Student: The target is the probable bacterial GTP-binding protein EngB: MIIKDVEFIKSATKPSEYTEPLFLEVAFAGRSNVGKSSLINTLINRKSLVKTSSKPGCTQLINFFLLNGNLSLVDLPGYGYAKVSKKIRAQWGPMIERYLTVRETLRAIVLLIDMRREPQREELDLINWFTAHAIPYRIVLTKADKLSKTKQQKNISAIAKGLGMEQDRLIAFSSKTRLGRDRLWQELDTMLNP

The starting nanobody, numbered sequentially along its chain, is: QVQLVESGGSLVQPGGSLRLSCAASGRTSSITVMGWFRQAPGKEREFVAAISMSGGNTNYADSAKGRFTLSRDNTKNTVYLQMNSLKPDDTAVYYCAALARSGDSPYSPHEMYWGQGTQVTVSS

Folding the sequences together gives this model.
Amino acid sequence: MIIKDVEFIKSATKPSEYTEPLFLEVAFAGRSNVGKSSLINTLINRKSLVKTSSKPGCTQLINFFLLNGNLSLVDLPGYGYAKVSKKIRAQWGPMIERYLTVRETLRAIVLLIDMRREPQREELDLINWFTAHAIPYRIVLTKADKLSKTKQQKNISAIAKGLGMEQDRLIAFSSKTRLGRDRLWQELDTMLNP
Amino acid sequence: QVQLVESGGSLVQPGGSLRLSCAASGRTSSITVMGWFRQAPGKEREFVAAISMSGGNTNYADSAKGRFTLSRDNTKNTVYLQMNSLKPDDTAVYYCAALARSGDSPYSPHEMYWGQGTQVTVSS
Repeated sequence: MIIKDVEFIKSATKPSEYTEPLFLEVAFAGRSNVGKSSLINTLINRKSLVKTSSKPGCTQLINFFLLNGNLSLVDLPGYGYAKVSKKIRAQWGPMIERYLTVRETLRAIVLLIDMRREPQREELDLINWFTAHAIPYRIVLTKADKLSKTKQQKNISAIAKGLGMEQDRLIAFSSKTRLGRDRLWQELDTMLNP
Repeated sequence: QVQLVESGGSLVQPGGSLRLSCAASGRTSSITVMGWFRQAPGKEREFVAAISMSGGNTNYADSAKGRFTLSRDNTKNTVYLQMNSLKPDDTAVYYCAALARSGDSPYSPHEMYWGQGTQVTVSS
């Protein structure tokens, strides 16, 4: 993937605020602090265009970006932030479900899991949602640079068992070293051009 | 603010060709995408084609593929929709659209701007 330009388009909280469905779309999902902004910035060769949400209690936003004028990238709000109210936690699920249900141009989802942590209920629920909506997805294991290669292999095996899938379906990734960047683009190209 | 002015809409026979133009003015450097939508009587507005200002990448609705070509001039202020092999189903008001940043910051949200429309009628 050659990166020519990337633009922030807008934020949305509900379907009436989404961008016009002009281009094929890839969405990124993951737990708060999993490294989603860093991963997206690494994919698009930017330092900080995609911002980390660091304010608990703030409105959850879906952020739309346009890559090379022809590919929509969507930064979904993170989940599992412990210091938010029950009301805000309850908003996340319906917001994401509406997006997955109404967004006709969505072609692929990248689900991020921190390589150092076991998958939780939210990741399993998301995988079930992607399957139920027949949306292709890939699992990316972030922060690989925090572990030795031996530990990476051990944790990949454990995570694959926890998700009930083969290890070769998991992509090890590091925003620091750019490990997995080219492979992730290759997998995304496959899902966008089946 | 961006202003868009369409031209070229006309009456044409089935199988004919027509070229639409859209000239942008105002804050044209803020435009990231230009394109065309259309609305037939009693129907919702639908996407036809779009072109990126930075790379010239195009995207077409299925109904337009193989028959319509979207291009732009060297100044990036005017886009053209060449429509060939026109069918009665192509009868609609065609609207030029632009996706543009609302401010000077790279974090300013984009807004969609619309022209007034130009009528295309395909009838024998």

Tutor: Every structure and every gain, loss or tie here is computed, not measured.

Student: The first round pairs Ser52→His in the binder's CDR2 with His110→Arg in CDR3. Ser52 touches target Gly69, while His110 hydrogen-bonds to the backbone of target Phe8 and Ile9. Is this bad news for binding?

Tutor: Yes, very bad news by prediction. No reliable complex emerges. Either larger side chain might disrupt the fit.

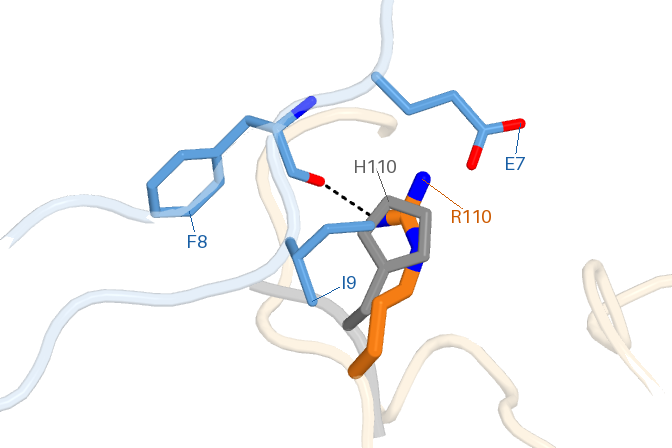
His110→Arg beside target Glu7, Phe8 and Ile9, with the old side chain gray, the new orange and the target blue. Each close-up shows one of several predicted models, with close polar atoms joined by dashes; some don't hold up in repeat predictions, and the text doesn't count them.

Student: Thr32 in CDR1 rests against target Glu7. Would Thr32→Ala compromise the hold?

Tutor: Unlikely; the predicted hold stays about the same. Alanine only grazes Glu7, which binder His110 now hydrogen-bonds, so threonine seems to add little. We keep the starting design.

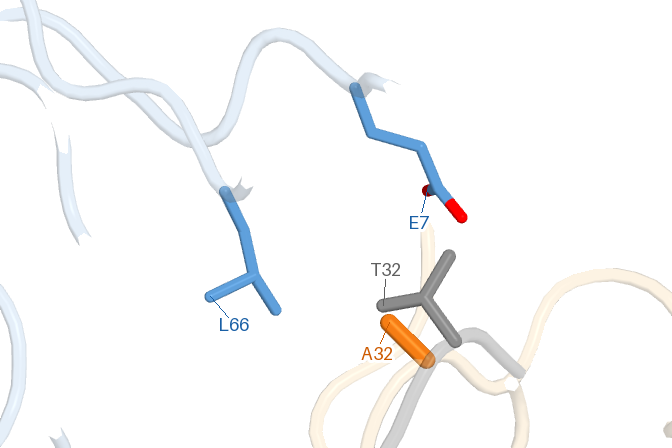
Thr32→Ala near target Glu7 and Leu66.

Student: Asn57 in CDR2 hydrogen-bonds to target Asn68's backbone and touches Asn70. True or false: Asn57→Tyr boosts affinity.

Tutor: True, predicted affinity rises. The ring lies against both asparagines, and binder Ser52 bonds to target Gly69's backbone, perhaps outweighing the lost bond. This becomes the incumbent.

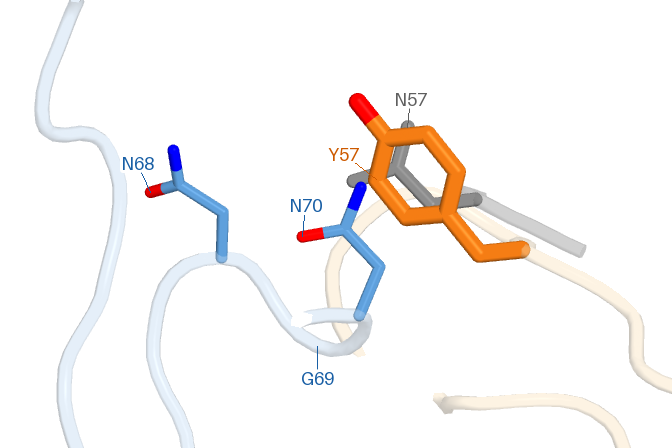
Asn57→Tyr with target Asn68, Gly69 and Asn70.

Student: Ser54 in CDR2 touches target Asp5. Should I expect Ser54→Lys to leave binding intact, or change it?

Tutor: Change it for the worse, by prediction. Lysine forms a salt bridge with Asp5, but binder Ser52 loses its bond to Gly69. Exposed charge pairs often gain little, since water already stabilizes both partners.

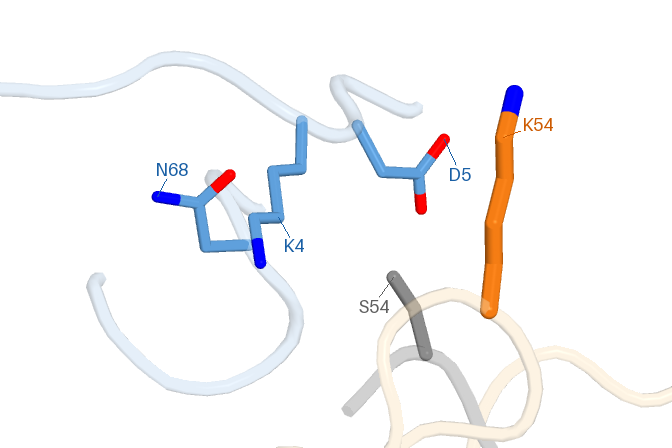
Ser54→Lys near target Lys4, Asp5 and Asn68.

Student: Pro109 in CDR3 leans on target Lys10. Is Pro109→Met bad news?

Tutor: Yes, predicted binding is far worse, with no dependable placement of the binder. Proline may help shape the loop, but the contacts don't establish a cause.

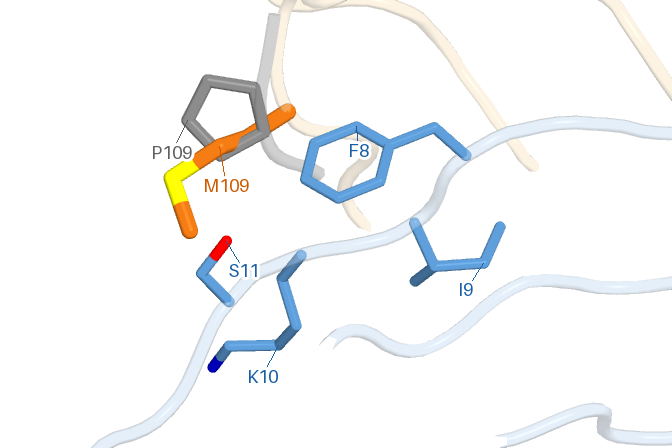
Pro109→Met beside target Phe8 through Ser11.

Student: In CDR3, Tyr107 touches target Leu49 and hydrogen-bonds to Lys51 and Ser48's backbone, while His110 grips target Phe8 and Ile9. Would Tyr107→Gly with His110→Tyr compromise the hold?

Tutor: Yes, severely, in the model. The binder docks differently, with Gly107 making no lasting contact and Tyr110 reaching target Asp5, Glu7, Leu66 and Gly69. Both positions may be anchors, though their effects can't be separated.

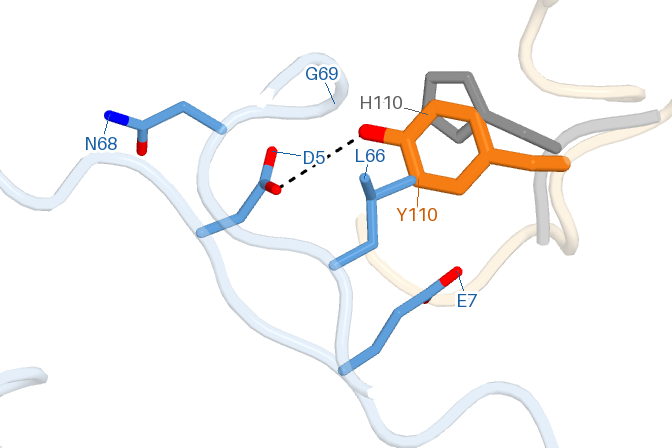
His110→Tyr with target Asp5, Glu7, Leu66 and Gly69, the old binder overlaid on the new pose.

Student: Tyr57 covers target Asn68 and Asn70, and Pro106 in CDR3 grazes target Phe8. True or false: Tyr57→Glu with Pro106→Ser boosts affinity.

Tutor: False; computed affinity falls. Glu57 pairs with target Lys4 but leaves Asn68, while Ser106 still only brushes Phe8. The charge may not replace the ring, though losing proline could also matter.

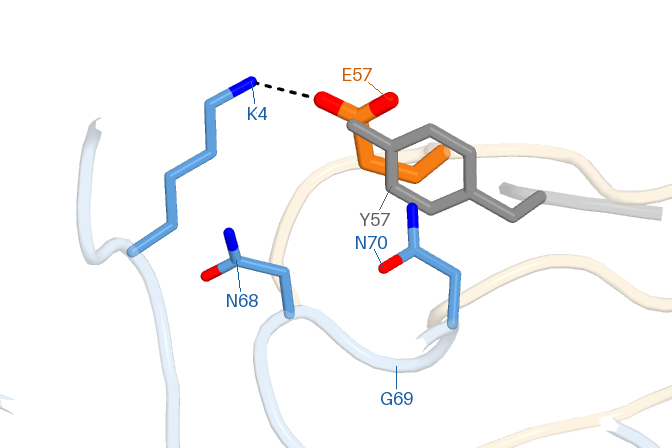
Tyr57→Glu with target Lys4, Asn68 and Asn70.

Student: Gly55 in CDR2 has no consistent target contact. Does Gly55→Tyr leave binding intact, or change it?

Tutor: It changes predicted binding for the better. Tyrosine settles against target Lys4, Asp5 and Asn68, probably covering surface that glycine cannot reach. Binder Trp114 also meets target Glu20. This is the new incumbent.

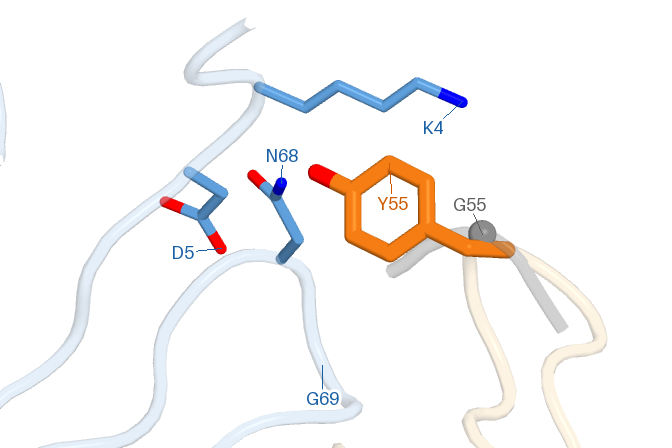
Gly55→Tyr against target Lys4, Asp5 and Asn68.

Student: Tyr55 has those contacts, and Tyr57 now hydrogen-bonds to target Lys4 besides covering Asn68 and Asn70. Is Tyr55→Phe with Tyr57→Asn bad news?

Tutor: Neither good nor bad, by prediction. Phe55 keeps the same partners, and Asn57 recovers its bond to Asn68's backbone. Perhaps a ring at 55 makes the one at 57 less important. Both tyrosines stay.

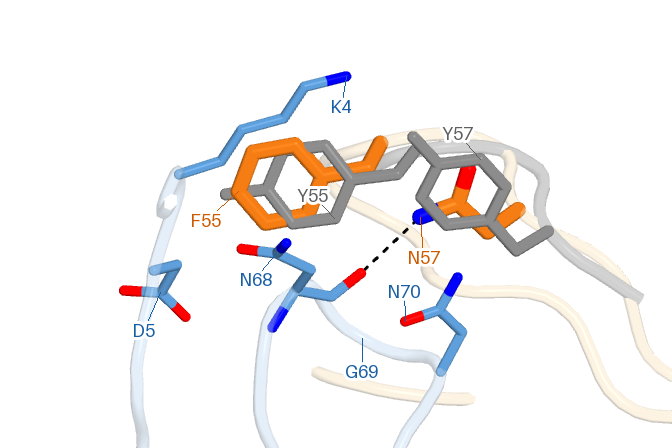
Tyr55→Phe and Tyr57→Asn near target Lys4, Asp5, Asn68 and Asn70.

Student: Ser52 still sits against target Gly69. Would Ser52→Gly compromise the hold?

Tutor: Yes, the modelled hold weakens. Glycine scarcely reaches target Gly69 or Phe23, and binder His110 loses its bond to Glu7. Removing the side chain may leave a gap or loosen CDR2.

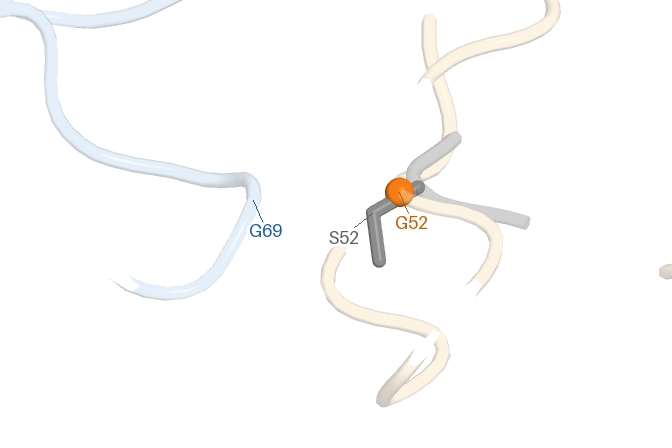
Ser52→Gly beside target Gly69.

Student: Back to Pro109, resting on target Lys10. True or false: Pro109→Leu boosts affinity.

Tutor: False; predicted affinity drops. Leucine touches target Phe8 as well as Lys10, while binder Phe37 loses target Glu20. Like methionine, it may be unsuitable hydrophobic bulk here.

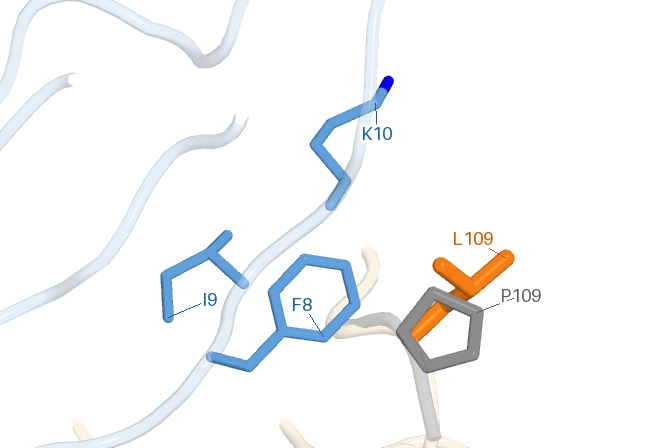
Pro109→Leu with target Phe8, Ile9 and Lys10.

Student: Thr32 now just brushes target Glu7, and Ser54 has no stable partner. Should I expect Thr32→Tyr with Ser54→Lys to leave binding intact?

Tutor: Expect a predicted change for the better. Tyr32 nestles among target Asp5, Glu7, Ile9, Leu66 and Gly69, hydrogen-bonding to Asp5 and the backbone of Leu66 and Gly69. Lys54 finds no lasting partner and was unfavorable alone earlier, so tyrosine is the likelier cause, though it isn't tested alone. Both enter the incumbent.

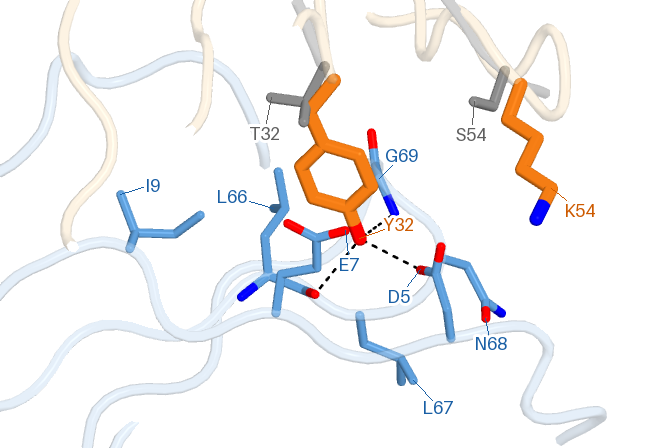
Thr32→Tyr and Ser54→Lys near target Asp5, Glu7, Ile9, Leu66 and Gly69.

Student: Asn59 in CDR2 hydrogen-bonds to target Leu22's backbone and touches Phe23. Pro106 skims target Phe8 and Leu49. Is Asn59→Trp with Pro106→Leu bad news?

Tutor: Yes, predicted binding is much worse, and no convincing complex forms. Tryptophan could crowd the site and forfeit the backbone bond, or leucine could alter CDR3.

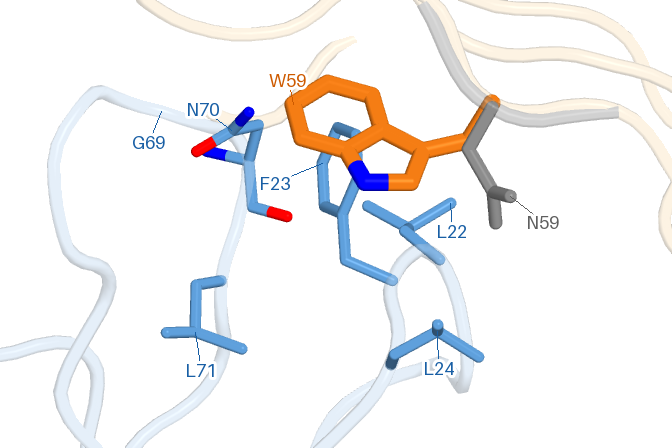
Asn59→Trp near target Leu22, Phe23 and Asn70, with the variant overlaid on the earlier pose.

Student: Pro109 now only grazes target Phe8, Ile9 and Lys10. Would Pro109→Glu compromise the hold?

Tutor: Unlikely; the computed hold is about level. Glutamate contacts Phe8 and Lys10 and bonds to target Ser11's backbone, while binder Tyr107 loses its bond to Lys51. Proline stays but seems replaceable: a polar group may suit this spot better than methionine or leucine, though those were tried in earlier incumbents.

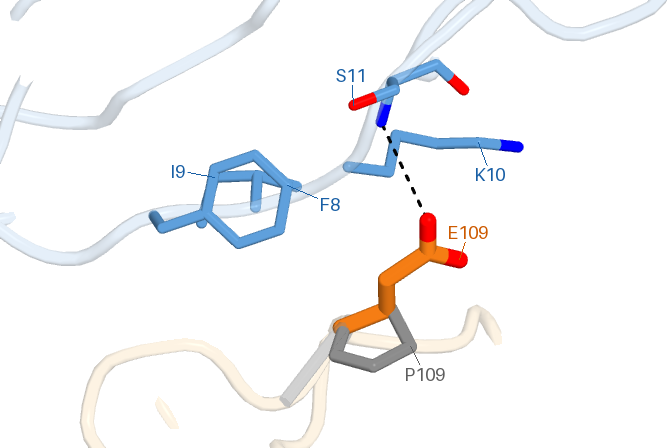
Pro109→Glu beside target Phe8, Lys10 and Ser11.

Student: Ala50 in CDR2 touches target Leu22 and Phe23. True or false: Ala50→Val boosts affinity.

Tutor: False; modelled affinity goes down. Valine keeps only Phe23, and binder Trp114 loses target Glu20. Even in this hydrophobic patch, there seems to be little room for branching.

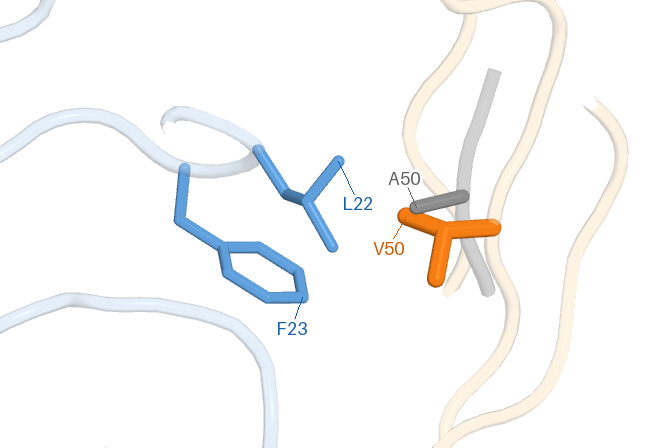
Ala50→Val against target Leu22 and Phe23.

Student: With Ser52 against target Gly69, does Ser52→Pro leave binding intact, or change it?

Tutor: It makes predicted binding far worse. Proline still touches Gly69, but binder Ala50 loses target Leu22 and Phe23, and Tyr55 loses its hydrogen bond to target Asp5. Proline's constrained backbone probably reshapes CDR2.

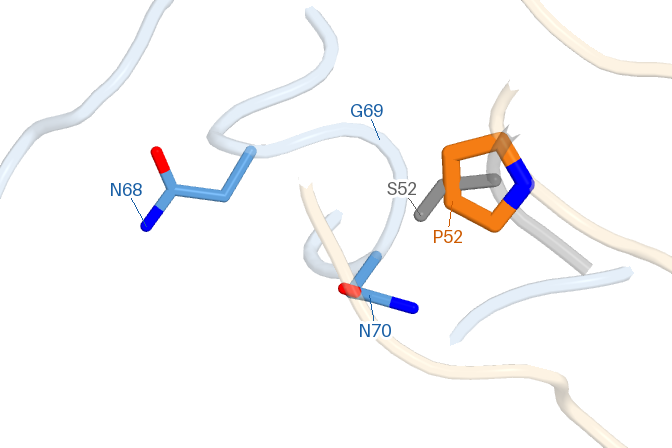
Ser52→Pro near target Asn68, Gly69 and Asn70.

Student: Tyr57 contacts target Lys4, Asn68 and Asn70, while Asn59 holds target Leu22 and Phe23. Is Tyr57→Asp with Asn59→Phe bad news?

Tutor: Yes, the predicted loss is large, with no trustworthy pose. Both pairs placing an aromatic at 59 fare badly, hinting that asparagine's backbone bond matters, but an acid at 57 is also suspect.

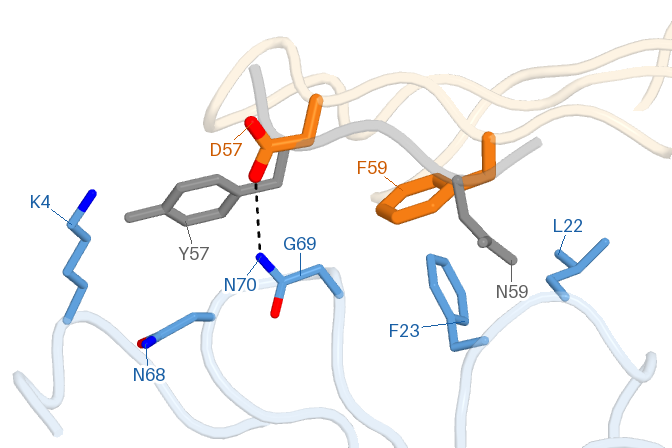
Tyr57→Asp and Asn59→Phe near target Lys4, Leu22, Phe23, Asn68 and Asn70.

Student: Tyr107 lies against target Leu49 and Lys51, hydrogen-bonding to Lys51 and Ser48's backbone. Would Tyr107→Phe compromise the hold?

Tutor: Yes, the predicted hold loosens. The ring keeps its packing, but the hydrogen bonds vanish with the hydroxyl, which likely explains the loss.

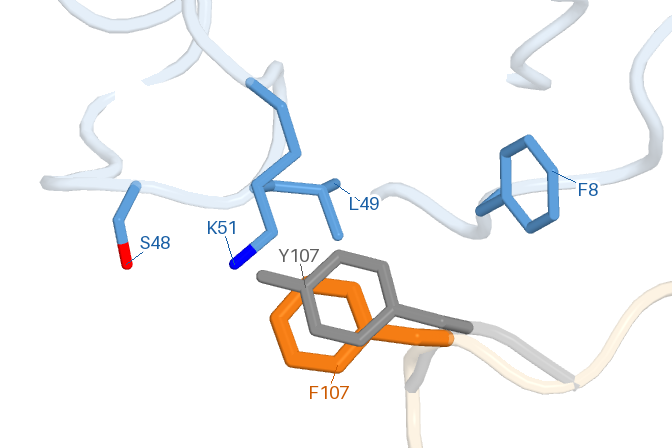
Tyr107→Phe with target Ser48, Leu49 and Lys51.

Student: Which design is best overall?

Tutor: The incumbent carrying Thr32→Tyr, Ser54→Lys, Gly55→Tyr and Asn57→Tyr, whose interface is confidently modelled and whose predicted binding far exceeds the start's: QVQLVESGGSLVQPGGSLRLSCAASGRTSSIYVMGWFRQAPGKEREFVAAISMKYGYTNYADSAKGRFTLSRDNTKNTVYLQMNSLKPDDTAVYYCAALARSGDSPYSPHEMYWGQGTQVTVSS

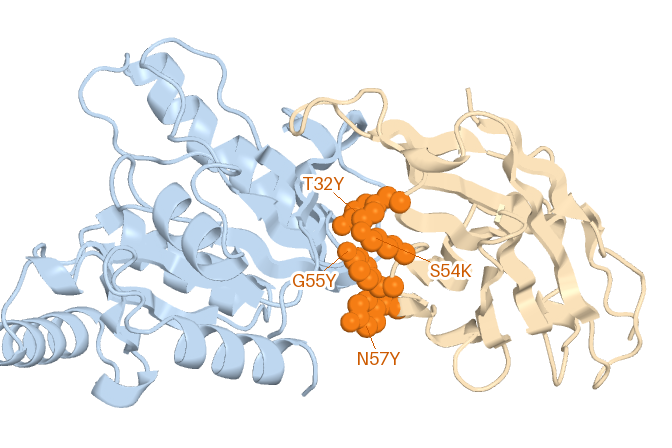
The final complex, with the target pale blue, the binder pale orange and side chains differing from the start as orange spheres.

Student: What does this target want from a binder?

Tutor: The predictions favor aromatic rings at binder positions 55 and 57, around target Lys4, Asp5, Asn68 and Asn70, and probably tyrosine at 32, where it can both pack and reach backbone near Leu66 and Gly69. They favor keeping Tyr107 with its hydroxyl, small Ala50 against target Leu22 and Phe23, and Ser52 beside Gly69. His110 along target Phe8 and Ile9, and Asn59 at Leu22, also look worth preserving, although they were changed only in pairs.

Avoid extra bulk at 50, glycine or proline at 52, and methionine or leucine at 109. Be wary of acids at 57 and aromatics at 59, and don't count on a new salt bridge: neither the one to target Asp5 nor the one to Lys4 comes with better predicted binding.